The target is adenine phosphoribosyltransferase, the purine salvage enzyme that converts adenine to AMP.

Target sequence: MVIFLKDRILEELANVVRTVPNFPIEGIMFRDITPILSNHKLLSGLMDKIVADLEQLGWYPDIIVGPEARGFIFGPLLSTRLNKSFVPIRKPGKLPSKTVKIEYTLEYGSGSLEMHEDAILPGQKVLIIDDLLATGGTVSACIDLCKKLGGEVIGTVFIIELEGLGARDLLRNTPIYSLLKFPA

The site is built mostly from loops, which present a mix of aromatic, aliphatic and charged side chains. The design is a 66-residue minibinder with two helices and a central loop in the stretch between them.

Starting sequence: NLEKLRKKYIHVLEKQLEKLRTGDVEKVYIPDPFDNPESGKYYNKKELLELYRKVRKKYEALKASQ

A model of the two together, with the target as the first chain:
């Protein structure tokens, strides 16, 4: 049996991701996706690949949720392709009208996130999307926030996953889709 | 690899504390390499000392549990 490389789009996407050494601090290998954003055909192909893979996984969400800032890039792109609504999650004080809030602990800090209190109906299937999975702290907070409104988080979607930072252990109870994987 | 990142982070905090100690600046920017490198924030001396103590305490506790 011959082993084939099945996905030229994934190879192409991985090849254009810019690795910036020592950004933002010494010893970090920053994975920059802006070359994908600046190439309309790659961006479209990336979203088409995600849509196809979600179908293969049987992930049929009712609603797409994404945190600021870069979840606002991919969230609406996915929601329009799936014909679903997009719900933003933001830092405190950024959303008008009534919100629900969650406080969460990052590796060495804390933060708060909010969403509209009427954004999710109990029992709705939620898919959360963002650009990067590192330690998983932000998406873990997003999951808890969606659950607070009675949403069923059926999966999380990331463009890039940084391996070795413990995210999959933290998120062990929620399915994870990562398009590209790099060492941290 | 998370352990390596924790060590590097401690070193960054120590270097930034020295800048605040000399008085050349009133605040320093501390990135968040654990969640999103672009989501850091500025700290004054008091805030950074509080962060450093928390980070150091957690780091030493993790090392002692090994």
């Amino acid at each position: 049996m011959v082993i084939f490389l099945k996905d030229r789009i994934l190879e192409e996407l991985a090849n254009v991701v810019r690795t910036v050494p020592n950004f933002p601090i010494e010893g970090i290998m920053f994975r920059d996706i802006t070359p994908i954003l600046s190439n309309h055909k790659l961006l479209s192909g990336l979203m088409d690949k995600i849509v196809a893979d979600l179908e293969q996984l049987g992930w049929y969400p009712d609603i797409i949720v994404g945190p600021e800032a870069r979840g606002f890039i991919f969230g609406p792109l996915l929601s329009t392709r799936l014909n679903k609504s997009f719900v933003p999650i933001r830092k405190p004080g950024k959303l008008p009208s009534k919100t629900v809030k969650i406080e969460y602990t990052l590796e060495y800090g804390s933060g708060s996130l909010e969403m509209h209190e009427d954004a999710i109906l109990p029992g709705q299937k939620v898919l959360i999307i963002d650009d990067l999975l590192a330690t998983g702290g932000t998406v873990s907070a997003c999951i808890d926030l969606c659950k607070k409104l009675g949403g069923e988080v059926i999966g999380t979607v990331f463009i890039i996953e940084l391996e070795g930072l413990g995210a999959r252990d933290l998120l062990r109870n929620t399915p994870i889709y990562s398009l590209l994987k790099f060492p941290a | 690899n998370l352990e390596k990142l924790r060590k590097k982070y401690i070193h960054v905090l120590e270097k930034q504390l020295e800048k605040l100690r000399t008085g050349d600046v009133e605040k320093v920017y501390i990135p968040d390499p654990f969640d999103n490198p672009e989501s850091g924030k500025y700290y004054n001396k008091k805030e950074l000392l509080e962060l450093y103590r928390k980070v150091r305490k957690k780091y030493e506790a993790l090392k002692a549990s090994q």

All structures and outcomes here come from comparing computed models, and none is measured. Each round makes substitutions in the baseline, the best binder so far.

## Round 1: Both helices and the loop

R6->Y/F34->Y/V55->D/K58->I is predicted to reduce affinity compared with the starting design. Neither binder can be placed on the target with confidence, so contacts cannot explain the loss. The start remains the baseline.

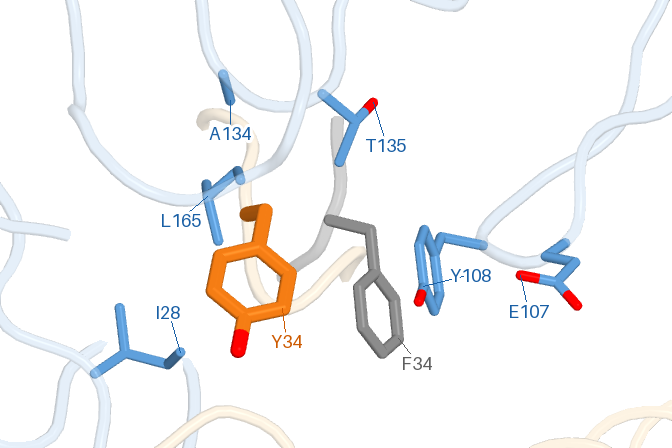
Binder F34->Y near target Y108 and T135, with the old side chain gray, the new one orange and target residues blue. Dashes in these pictures mark polar contacts in a single prediction; some don't hold up in repeat predictions, and the text doesn't count them.

## Round 2: Position 32

With D32->A, the binder is expected to bind about as strongly as before. Removing this negative charge from the loop leaves the pose uncertain, and the substitution is not kept.

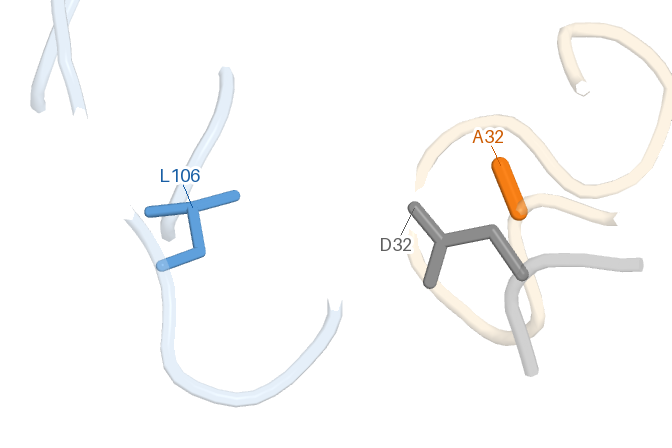
Binder D32->A with target L106.

## Round 3: Position 6

Think of R6->L as neutral for predicted binding. Exchanging a positive charge for a hydrophobic side chain in the first helix still gives no reliable placement, and the baseline stands.

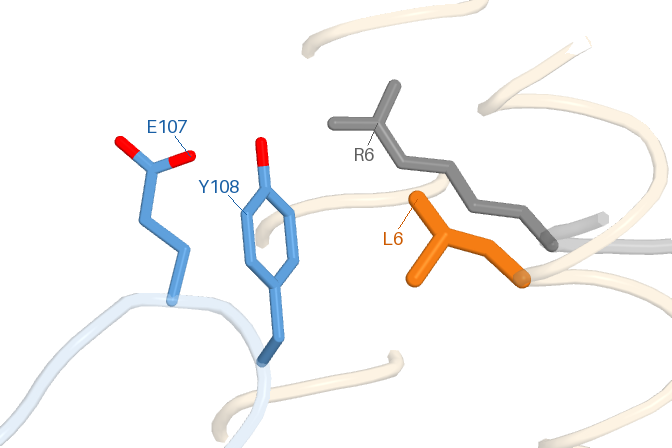
Binder R6->L with target E107 and Y108.

## Round 4: Position 33

As for P33->N, modelled binding is much like the baseline's. A pose does emerge, with the asparagine resting against target L106 and hydrogen bonding to target T138. These contacts bring no clear advantage, so proline stays.

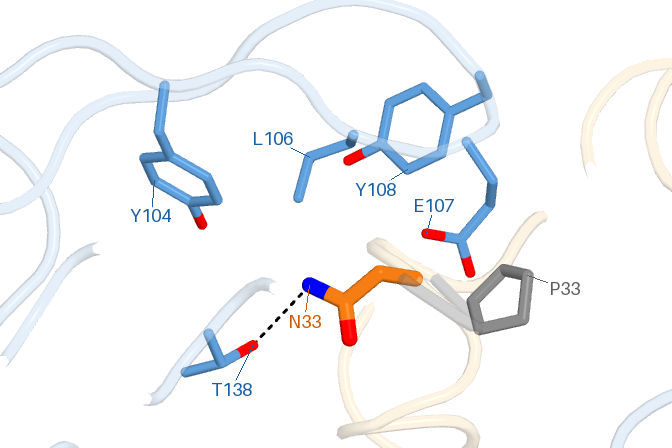
Binder P33->N with target L106 and T138, the old binder overlaid on the new pose.

## Round 5: Hydrophobic helix substitutions

With L5->F/R6->L/L51->V/V55->I in place, the binder is predicted to underperform the baseline. Neither has a dependable pose from which to read a cause, and the set is dropped.

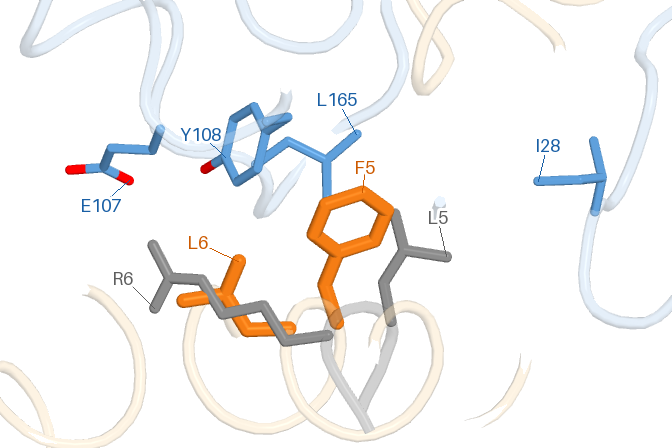
Binder L5->F/R6->L with target I28, E107, Y108 and L165.

## Round 6: Polar substitutions

Relative to the baseline, N1->S/V12->N/S39->E strengthens the predicted association. The binder now has a defined pose: its E39 forms a salt bridge with target K91, its N12 lies against target I25, and its S1 grazes target G164 and L165. The charge pair is a plausible contributor, but no substitution is tested alone. All three enter the baseline.

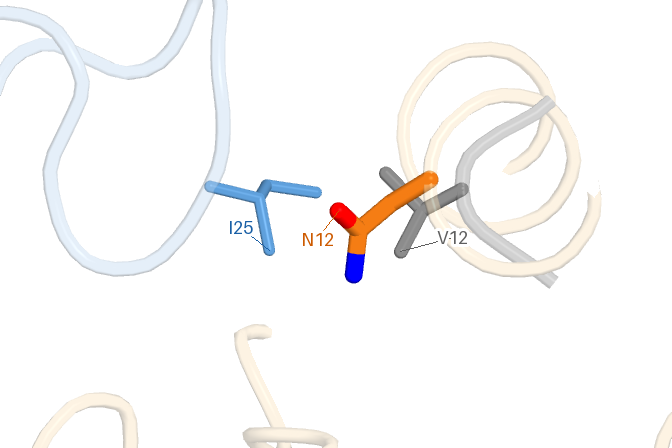
Binder V12->N with target I25.

## Round 7: Aspartate at 58

K58->D is predicted to roughly preserve affinity. The lysine, in the second helix, hydrogen bonds to the backbone of target E107 and leans on target Y108, whereas aspartate only brushes target L106. Elsewhere, binder P33 gains packing with target P24 and binder D35 loses its hydrogen bond to the target G137 backbone. The changes may offset one another. Lysine stays.

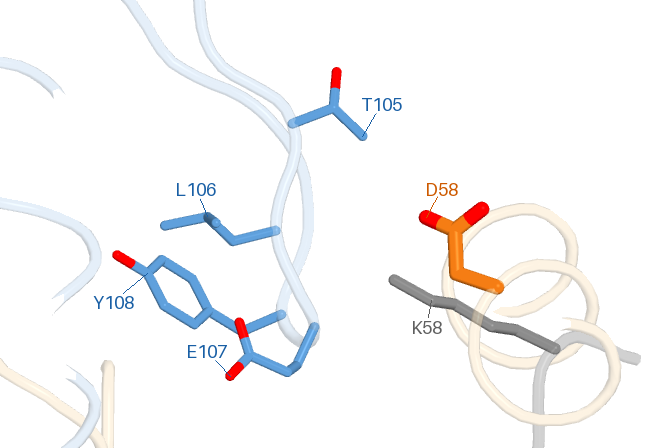
Binder K58->D with target L106, E107 and Y108.

## Round 8: Glutamine at 58

Given K58->Q, the binder is expected to bind far less strongly. The model can no longer place it reliably. Losing the lysine's charge or contacts is not a sufficient explanation, since aspartate is tolerated here. The baseline is unchanged.

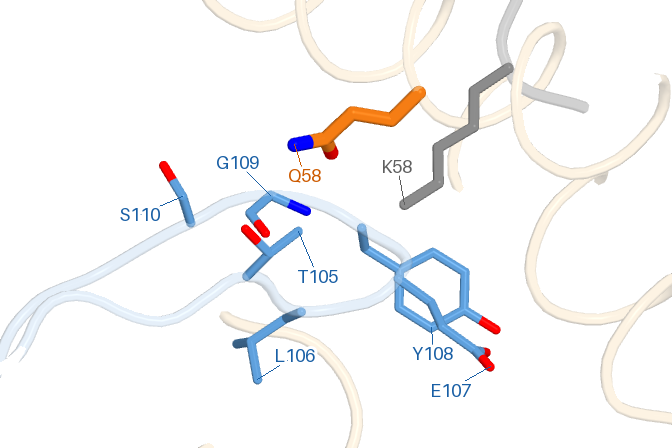
Binder K58->Q with target residues T105 through S110.

## Round 9: Position 36

N36->D amounts to a large upgrade in predicted binding. The loop asparagine makes only glancing contact with target T138, while the similarly sized aspartate forms a salt bridge with target R70. Binder D35 also gains packing with target L106, and binder L5 loses it with target L165. Charge pairing probably drives the gain, and D36 is carried forward.

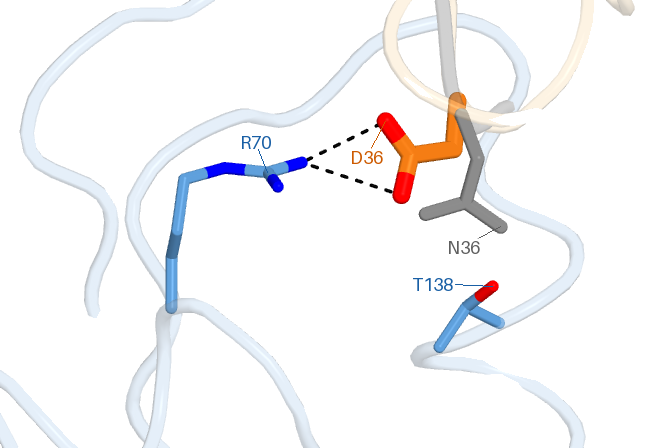
Binder N36->D with target R70 and T138.

## Round 10: Positions 15, 34 and 37

For K15->L/F34->N/P37->K, the prediction is much looser binding, and the pose becomes uncertain. In the baseline, binder K15 pairs with target E26, binder F34 sits against target E107, Y108 and T135, and binder P37 nestles among target P24, F30 and L132. Putting a charge into that nonpolar cluster could be costly, but the three effects cannot be separated. None is kept.

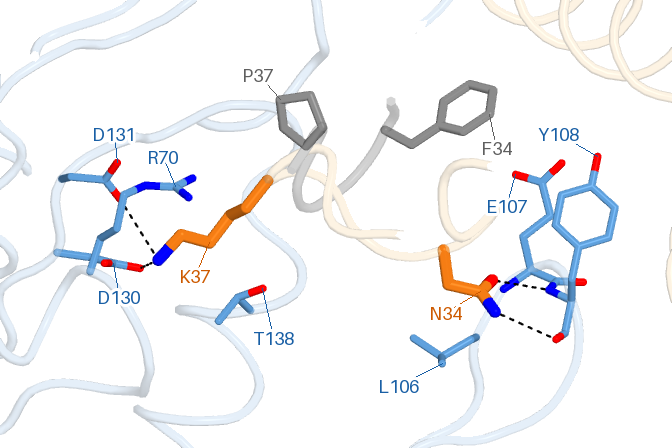
Binder F34->N/P37->K with target R70, E107, Y108 and D131.

## Round 11: Three tyrosines

Carrying K15->Y/E38->Y/K58->Y, the binder falls far short of the baseline in modelled binding. Binder position 15 loses its salt bridge to target E26. Position 38 still contacts target F30 and R70 but loses its salt bridge to the latter, and position 58 contacts target E107 but no longer Y108. The lost charge pairs may contribute, though neither is isolated here. The set is discarded.

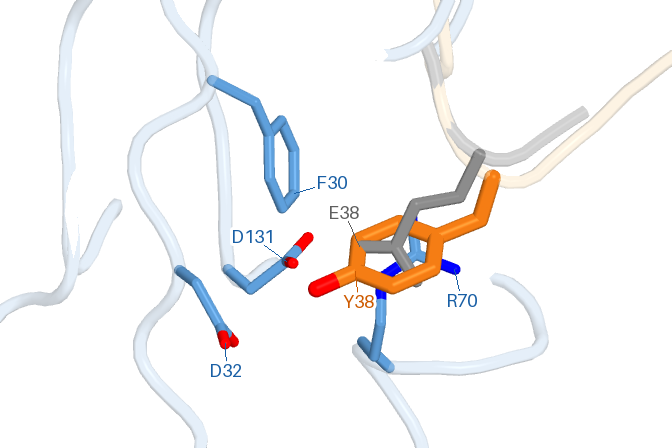
Binder E38->Y with target F30, R70 and D131.

## Round 12: Position 54

K54->Y leaves the predicted association essentially unaltered. This second-helix lysine has no persistent partner, while tyrosine hydrogen bonds to the target L106 backbone and touches target G109. Binder Y9 and D32 also gain contacts, but binder L5, K8 and K15 lose interactions with target I28, G27 and E26, respectively. It looks like an even trade, and the baseline stands.

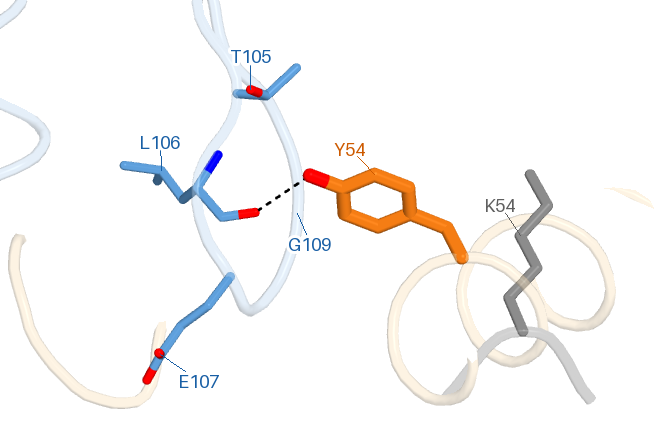
Binder K54->Y with target L106 and G109.

## Round 13: Position 34

F34->Y, compared with the baseline, is predicted to reduce affinity sharply. The phenylalanine lies against target E107, Y108 and T135, with its backbone hydrogen bonded to T135. Tyrosine instead meets target I28, A134, L162 and L165, losing those bonds, and binder D35 loses its hold on target G137. The added hydroxyl seems not to fit the original arrangement. Phenylalanine stays.

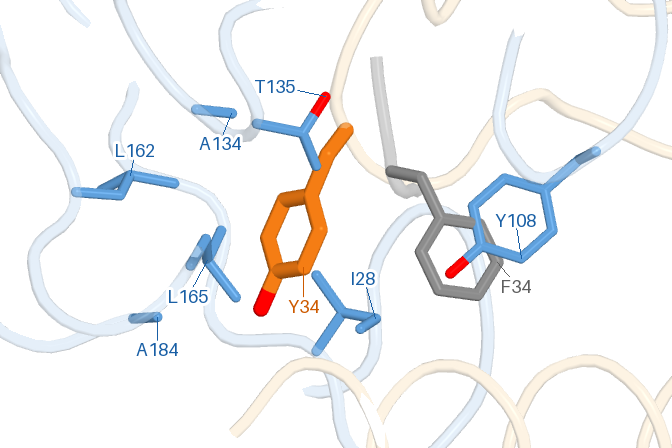
Binder F34->Y with target I28, Y108, T135 and L165.

## Round 14: Position 38

If the binder takes E38->L, it is expected to bind about as strongly. Glutamate forms a salt bridge with target R70 but sits near the negative target D131. Leucine sheds both the attraction and the likely repulsion, keeps contact with target F30 and R70, and adds target F23. Binder L5 also regains target L165. These effects apparently balance, and the substitution is not adopted in this round.

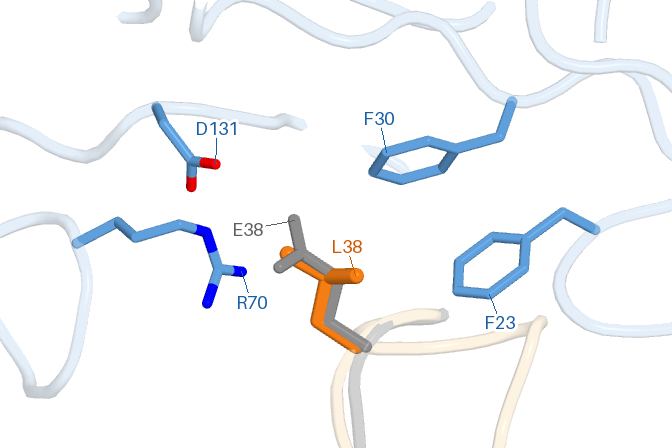
Binder E38->L with target F23, F30, R70 and D131.

## Round 15: First helix and loop

Consider R6->F/Y9->F/P33->V/E38->L an upgrade to predicted binding. Binder F6 replaces a salt bridge to target E107 with packing, and binder F9 stays against target Y108. Binder V33 settles onto target P24 and I25, which proline only skims, while binder L38 again reaches target F23.

Target Y108 gains a hydrogen bond with binder D32 and packing with binder L51, but loses contact with binder K58. Binder L5 shifts from target I28 to L165. Better nonpolar coverage may explain the gain. Since E38->L alone is neutral, credit belongs to the combination, which becomes the baseline.

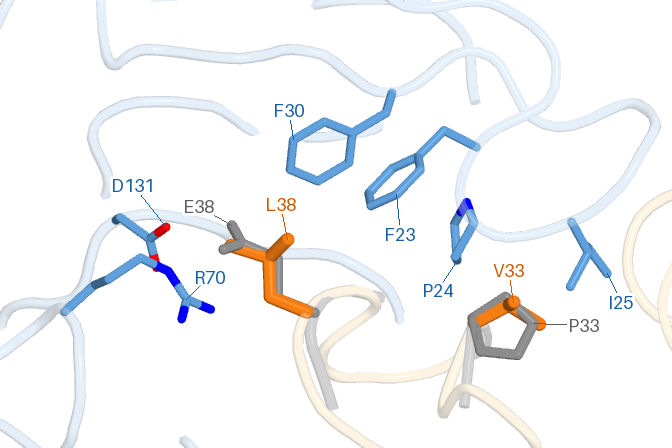
Binder P33->V/E38->L with target F23, P24, I25 and F30.

## Round 16: Positions 2, 15, 34 and 58

In the case of L2->F/K15->H/F34->A/K58->W, computed binding is far looser. Binder positions 2 and 58 lose hydrogen bonds to the backbones of target G164 and E107, and position 15 loses its salt bridge to target E26. Binder A34 keeps the backbone bonds to target T135 but packs only against target Y108. Any of these losses could matter, and the set is dropped.

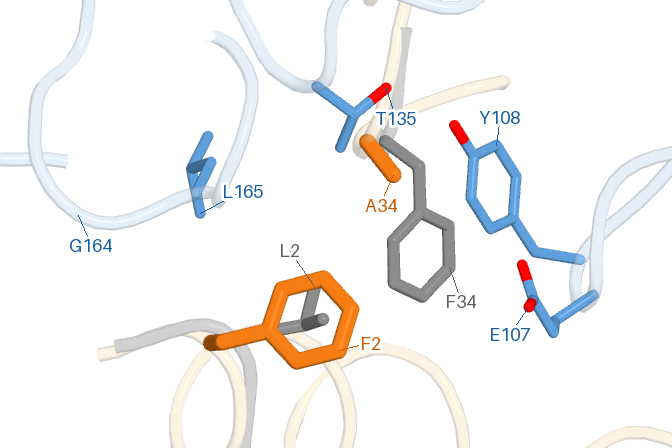
Binder L2->F/F34->A with target Y108, T135, G164 and L165.

## Round 17: Position 2

With L2->E in place, the binder is predicted to bind less well than the baseline. The backbone hydrogen bond to target G164 survives, but the new carboxylate lies near target E107, which also loses contact with binder F34. Repulsion between like charges is a likely cause, and leucine stays.

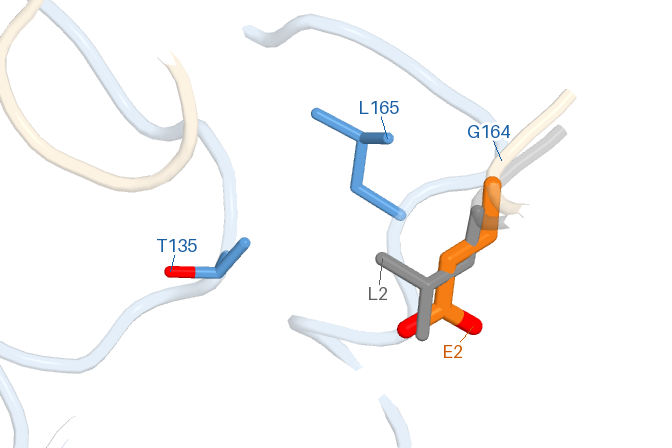
Binder L2->E with target T135, G164 and L165.

## What the predictions favor

The best design comes from round 15 and carries N1->S/R6->F/Y9->F/V12->N/P33->V/N36->D/E38->L/S39->E. It has a confidently modelled interface and is predicted to bind far better than the start.

Final sequence: SLEKLFKKFIHNLEKQLEKLRTGDVEKVYIPDVFDDPLEGKYYNKKELLELYRKVRKKYEALKASQ

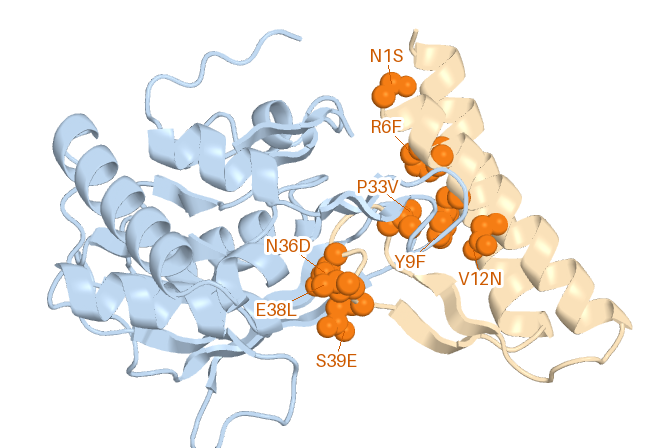
The final complex, with the target pale blue, the binder pale orange and side chains that differ from the start as orange spheres.

The predictions favor a central binder loop that combines acidic and nonpolar side chains. Aspartate at 36, facing target R70, gives the clearest individual gain. Binder E39 pairs with target K91, and binder D35 hydrogen bonds to target G137 and T138. Position 34 favors phenylalanine against target Y108 and T135, while binder V33, P37 and L38 cover the nonpolar patch around target P24, I25 and F30. Glutamate does about as well as leucine at 38 when compared alone.

On the helices, the favored design surrounds target Y108 with hydrophobic binder F9, L51 and V55, and pairs binder K15 with target E26. Every replacement of K15 fares much worse, though always alongside other substitutions. Binder position 58 is harder to read, tolerating aspartate but not glutamine.

The models argue against tyrosine at binder position 34 and glutamate at 2, and less directly against a small or polar residue at 34 or lysine at 37. Negative charge appears to help beside target R70 and K91, but not where binder position 2 brings it close to target E107.